The target is a bacterial GST N-terminal domain-containing protein.

Target sequence: MKFVRWFLGRIILLLDFIFTPRSKKRPVDAQQKLDTHTQTLKLYQFKACPFCVKVRRAIKREGLNIETRDAKNNPQFRQELAQLGGKVKVPCLRIEQDNKVTWLYESSDIVNYLEKLERAA

Starting minibinder sequence: DKKKILIEILKILEQILIFIEEEFEEDGDDAEIRAVIEFIYFLIIIIADATDEDDEEVKELEKEAEELFKKV

In silico complex, binder last:
């Protein structure tokens, strides 16, 4: 039945909250430059998905401010993944740069992209 | 040594993941077994982060667990 999935999902969220990784700190000026870049990023995700947790933990570790979009409970975000991104799969990072939108799937690729973004700053 | 203990826990969790994944393949697409597999993989992520994310043995254990979970 669905109780096991619900219960384990609650435990996942609790443990993720308790063991929140430490964020990198940087001068306010450097953080503002990063925020200018990350404000055009959107992370489509499910809260209790292990791959999504992996990406959110990387965002926290790198000290990035990225909007998250709940594709589990919001039909509009699921529709955006299907119609604009091409598949209903999470995590997915929507990257808008130079009037071009890229839909990056795969948690490992997303983490690598975010780590490179932080290092370039 | 807490780091050595955590690494042994990661090894045990990976062995459990391998065993349960074999049951998952035999029982087909059982949703409750899938949920347990997801939970064990999540535990591996959290413990690896808490141990030493830059440690090569920890990285290898996490990578192997990710490959196992992708099969599900």
């Amino acid at each position: 039945m669905k109780f096991v999935r619900w219960f384990l999902g609650r435990i996942i969220l609790l443990l993720d909250f308790i063991f929140t990784p430490r964020s990198k700190k940087r001068p306010v000026d450097a953080q503002q430059k990063l925020d200018t870049h990350t404000q055009t990023l959107k992370l489509y995700q499910f809260k209790a998905c292990p791959f999504c947790v992996k990406v959110r933990r990387a965002i926290k570790r790198e000290g990035l401010n990225i909007e998250t979009r709940d594709a589990k409970n919001n039909p509009q975000f699921r529709q955006e993944l299907a119609q604009l991104g091409g598949k209903v799969k999470v995590p997915c990072l929507r990257i808008e740069q130079d009037n071009k939108v890229t839909w990056l799937y795969e948690s490992s690729d997303i983490v690598n992209y975010l780590e490179k973004l932080e290092r370039a700053a | 040594d807490k780091k050595k203990i955590l690494i042994e826990i990661l090894k045990i969790l990976e062995q459990i993941l391998i065993f349960i994944e074999e049951e998952f393949e035999e029982d087909g697409d059982d949703a409750e077994i899938r949920a347990v597999i997801e939970f064990i993989y999540f535990l591996i992520i959290i413990i690896a982060d808490a141990t030493d994310e830059d440690d090569e043995e920890v990285k290898e254990l996490e990578k192997e667990a990710e490959e196992l979970f992708k099969k599900v």

All structures and outcomes here are computed predictions, and none has been tested in the lab.

## Positions 32 and 48

What do E32->D and A48->S do in the binder's second helix? Predicted binding stays about the same, so neither is kept. Neither the starting design nor this variant is placed reliably on the target, leaving no contacts to interpret.

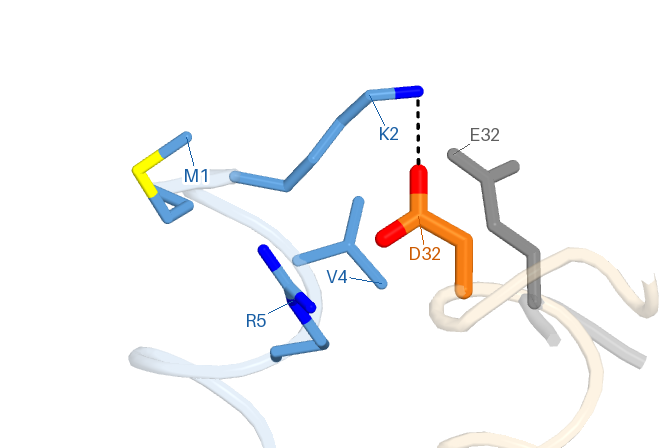
E32->D near target M1, V4 and R5, with the old side chain gray, the new one orange and target residues blue. The close-ups each come from a single predicted structure, whose polar contacts are dashed; the description keeps to bonds found in a majority of the models.

## Position 39

Does adding a hydroxyl with F39->Y help the binder? The swap is predicted to weaken binding and is dropped. The binder's placement remains uncertain, so contacts cannot say why.

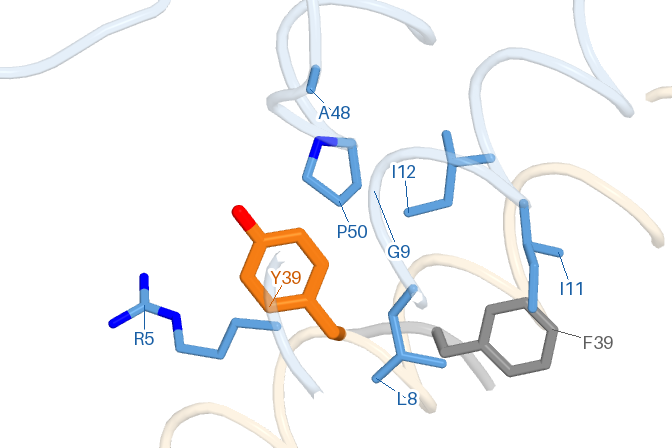
F39->Y near target L8, I11 and I12.

## Positions 32 and 42

How does the binder fare with the bulkier E32->F and F42->W? Together they are predicted to weaken binding, and the starting design stays. There is still no dependable pose to explain the result.

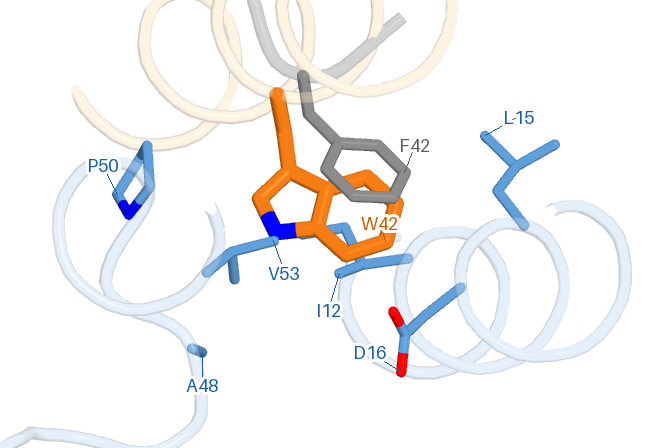
F42->W near target I12, L15, D16 and V53.

## Positions 41 and 53

What follows from Y41->F in the binder's second helix and E53->R in the loop after it? This pair is predicted to strengthen binding and becomes the best design so far.

A defined pose emerges. Binder F41 rests against target P50 and F51, nonpolar rings that plausibly suit a side chain without a hydroxyl. Binder R53 lies against target R61, despite their shared positive charge. Neither swap can be credited alone.

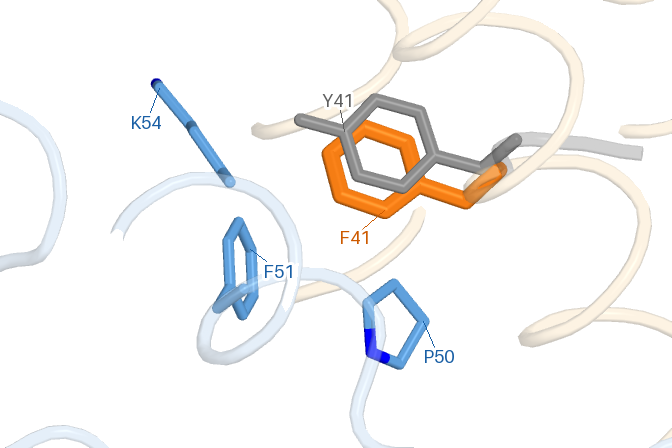
Y41->F beside target P50, F51 and K54.

## Positions 54 and 69

What about D54->H in that loop, with F69->V in the third helix? Binding is predicted to strengthen, and both are kept.

Binder position 54 makes no lasting target contact either way, while the smaller V69 still touches target F51. Elsewhere, binder R53 gains a salt bridge to target E115, and binder E66 a hydrogen bond to target S107. These polar links may account for the gain.

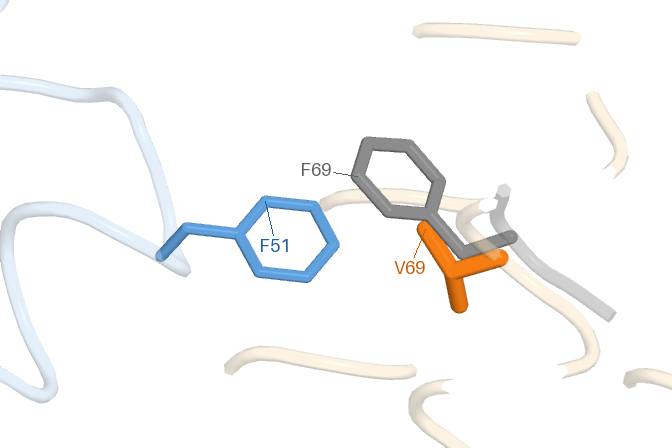
F69->V beside target F51.

## Position 32

Does E32->D matter on its own, now that the binder has a pose? Predicted binding is essentially unchanged, and the swap is set aside. Binder E32 touches target M1; the shorter aspartate touches V4 as well, without evident benefit.

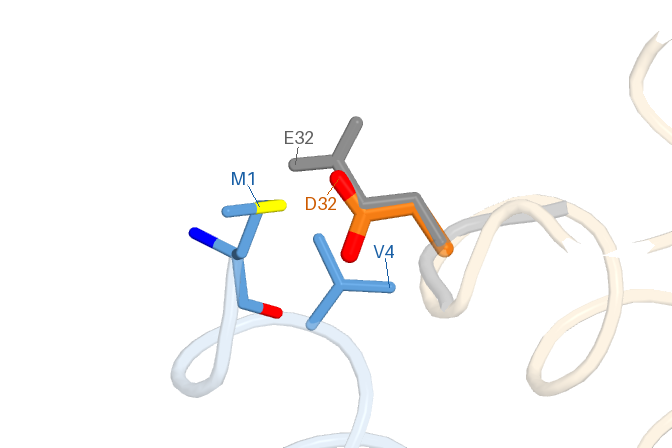
E32->D beside target M1 and V4.

## Positions 16 and 31

What happens with I16->T in the first helix and A31->E in the second? The variant is predicted to strengthen binding, so both carry forward.

Binder A31 hydrogen-bonds to target R5 through its backbone, whereas E31 lies along that arginine and forms a salt bridge. Binder position 16 has no consistent target contact before or after. The charge pairing is the likelier cause, though it is not tested alone.

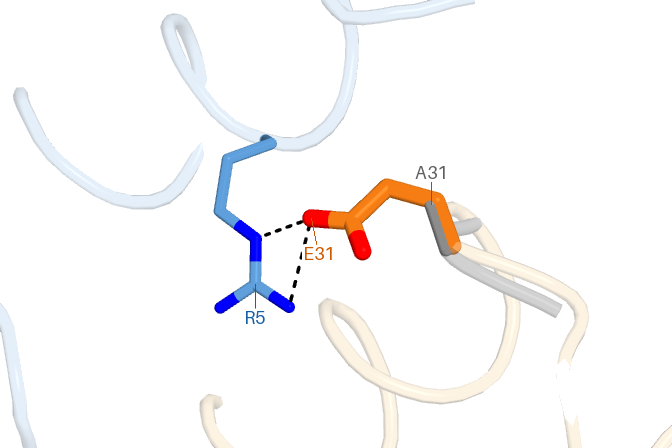
A31->E beside target R5.

## Position 39 again

How does the larger ring of F39->W fit? It is predicted to weaken binding sharply and is discarded.

Like phenylalanine, the binder's tryptophan meets target L8, I11 and I12, but binder E32 loses touch with target V4. The extra bulk may shift the helix, although such similar contacts hardly explain the size of the loss.

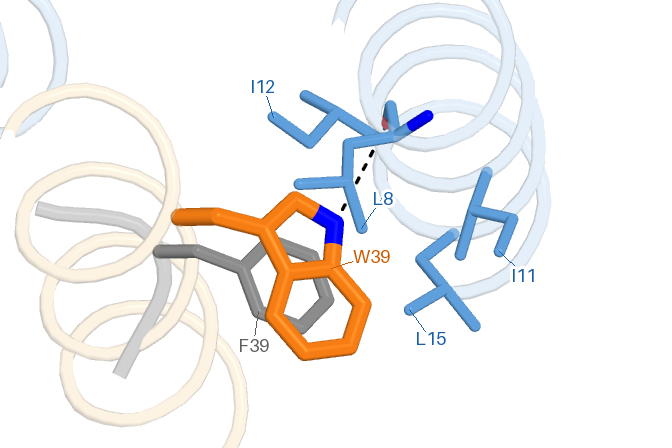
F39->W beside target L8, I11, I12 and L15.

## Positions 39 and 69

What if F39->I is combined with V69->W? Binding is predicted to weaken, and neither stays.

Binder I39 keeps target L8 and I12 but misses I11. Binder W69 reaches beyond target F51 to C49 and P50. Meanwhile binder E38 loses target P50, binder K70 loses target F51, and binder E66 approaches the like-charged target E106. Either swap could be responsible.

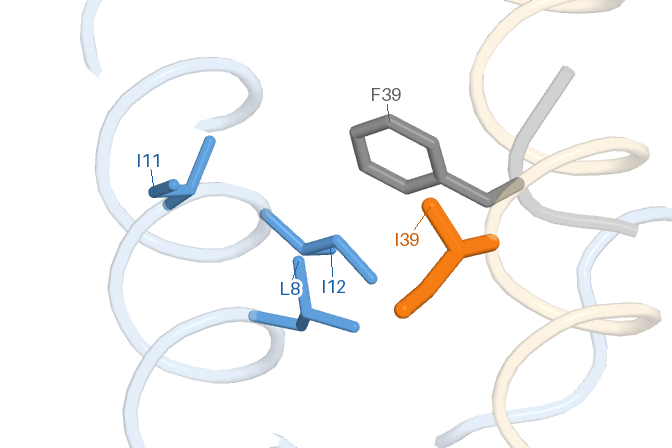
F39->I beside target L8, I11 and I12.

## Positions 32 and 53

What comes of pairing E32->W with the charge reversal R53->D? They are predicted to weaken binding greatly, leaving the best design so far unchanged.

Binder W32 touches target V4, as glutamate does. Binder D53, however, gives up arginine's contact with target R61 and its salt bridge to target E115. A short acid cannot replace that long, positive side chain, which may explain the loss, though tryptophan could contribute.

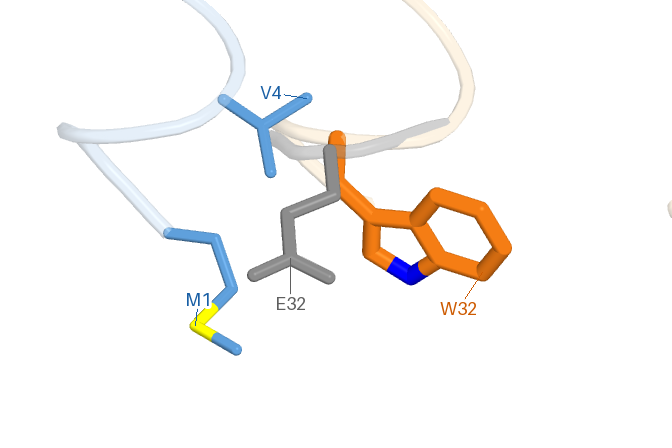
E32->W beside target M1 and V4.

## Position 42

What is the effect of F42->I alone? This swap is predicted to weaken binding and is not kept.

Binder F42 spans target I12, L15, D16 and V53. Isoleucine keeps I12 and V53 and adds P50, but loses L15 and D16. Binder I46 picks up target L15 while losing R57. A compact, branched side chain probably covers this patch less well than a broad ring.

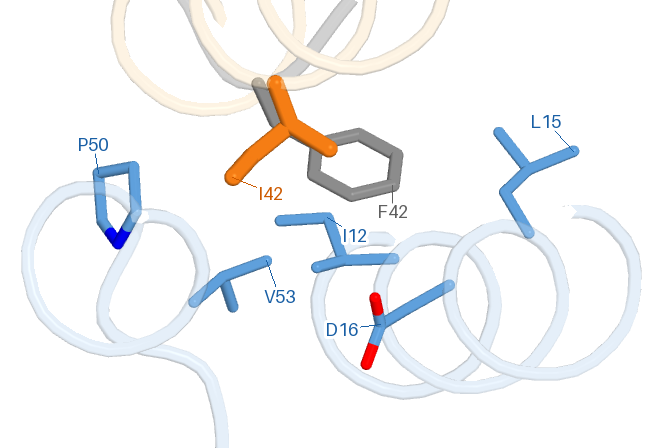
F42->I beside target I12, L15, D16, P50 and V53.

## Positions 46 and 62

How do I46->V and E62->V affect the binder? The pair is predicted to weaken binding, so both are dropped.

Binder I46 reaches target F19 and R57, but the shorter valine reaches only F19. In the third helix, binder E62 grazes target K54, while valine has no lasting contact and no charge to attract the lysine. Either loss may matter.

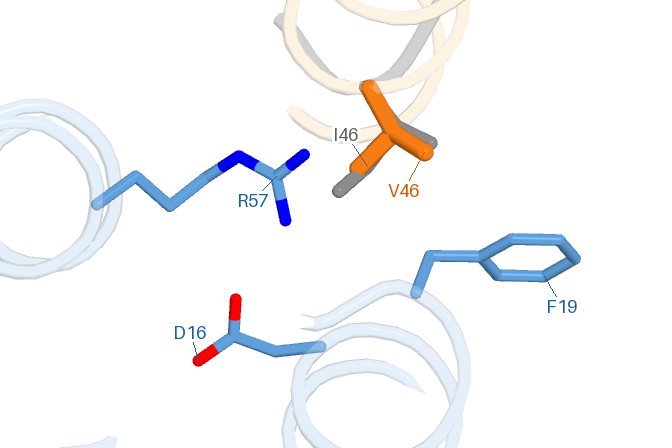
I46->V beside target D16, F19 and R57.

## Position 32 revisited

What does E32->D do in the current design? This time it is predicted to strengthen binding, and it is kept.

Both binder side chains touch target V4, so contacts do not explain the gain. The same swap makes no difference earlier, suggesting that its value depends on the surrounding sequence.

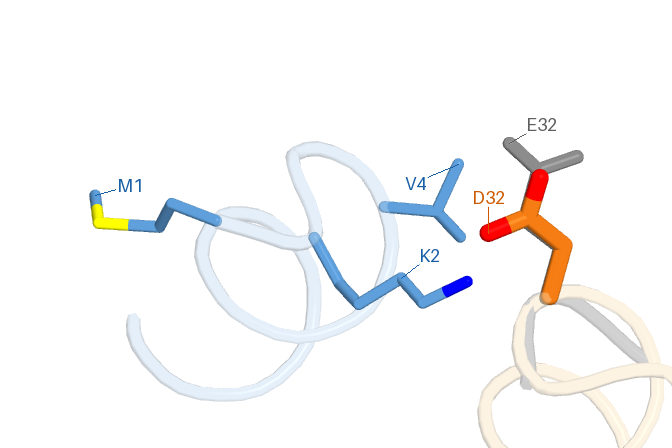
E32->D beside target M1, K2 and V4.

## Position 20

Does I20->L in the first helix make a difference? It is predicted to strengthen binding and joins the best design so far.

Neither side chain holds a target contact. Binder I46 even loses target F19, and binder R53 its salt bridge to target E115. Leucine generally suits helices better than isoleucine, so the benefit may arise within the binder.

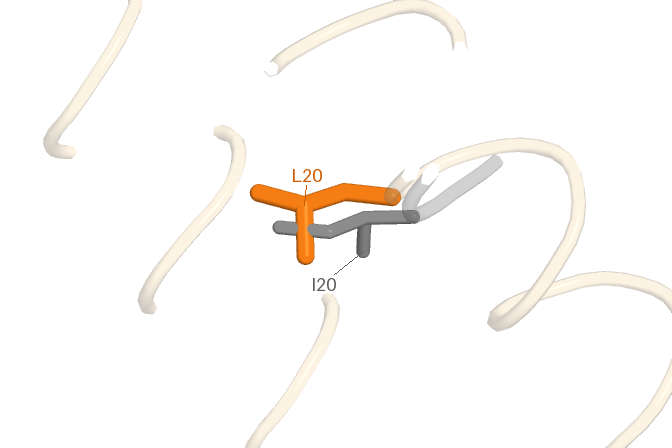
I20->L, with no target residue close enough to draw.

## Positions 41 and 62

What results from F41->L with E62->Q? Together they are predicted to strengthen binding, and both are retained.

Binder L41 still covers target P50 and F51, and binder Q62 still just brushes target K54. Binder I46 regains target F19, binder D49 settles against target R57, and binder R53 again pairs with target E115. Binder E66 loses its hydrogen bonds to target S107 and S108. A small repositioning may favor the helix's far end and the following loop.

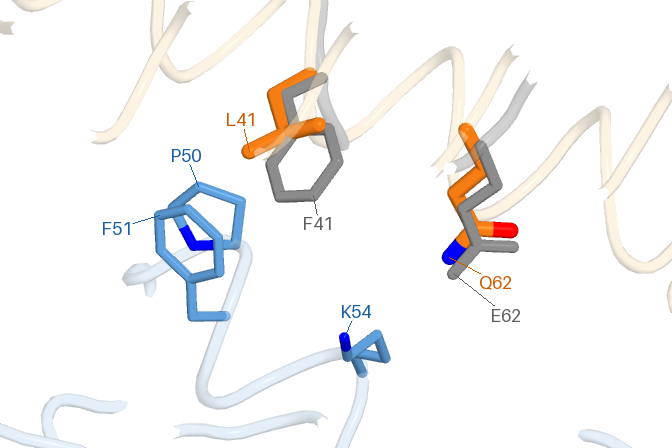
F41->L and E62->Q beside target P50, F51 and K54.

## Position 42 again

How does leucine compare, in F42->L? Binding is predicted to weaken substantially, and the swap is rejected.

Binder L42 keeps target I12 and V53 but, like isoleucine, loses L15 and D16. Farther away, binder D32 leaves target V4, and binder E38 loses its salt bridge to target R5. Phenylalanine's ring appears to help seat the whole helix.

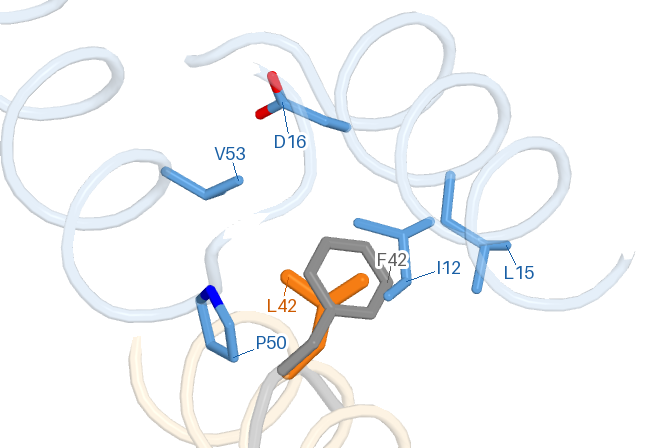
F42->L beside target I12, L15, D16, P50 and V53.

## The resulting design

The best design overall is the one completed by F41->L and E62->Q. It is predicted to bind far more strongly than the start, with a confidently modelled interface.

Final sequence: DKKKILIEILKILEQTLIFLEEEFEEDGDDEDIRAVIEFILFLIIIIADATDRHDEEVKELQKEAEELVKKV

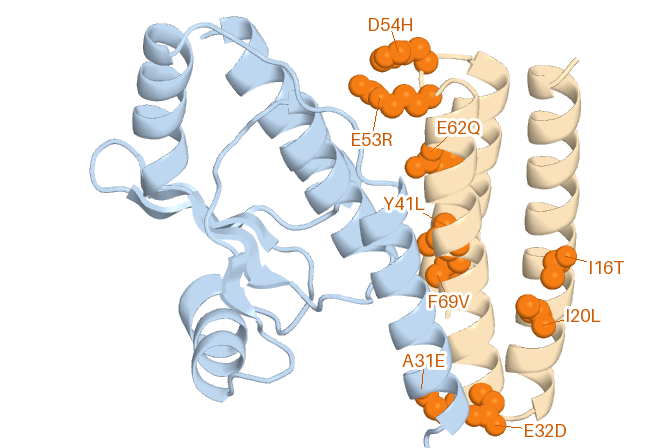
The final complex, with the target pale blue, the binder pale orange and side chains that differ from the start as orange spheres.

## What this target wants

The predictions favor a nonpolar face on the binder's second helix. Binder F39 covers target L8, I11 and I12, while binder F42 spans target I12, L15, D16 and V53. Binder L41 and V69 meet target F51, with room for leucine or phenylalanine at 41. Binder I45 lies on target P50 and K54, and binder I46 on target F19 and R57.

Around this core, they favor complementary charges. Binder E31 and E38 pair with target R5, binder D49 with target R57 and R61, and binder E66 with target K54. Binder R53 and K70 pair with target E115 and E106, respectively. Several of these positions are never varied, so their roles rest on modelled contacts alone.

Above all, the predictions argue against replacing F39 or F42, whether with larger rings or aliphatic side chains. Aromatics at binder position 32, aspartate at 53, valine at 46 or 62 and tryptophan at 69 also look unfavorable, though each is tested only alongside another swap.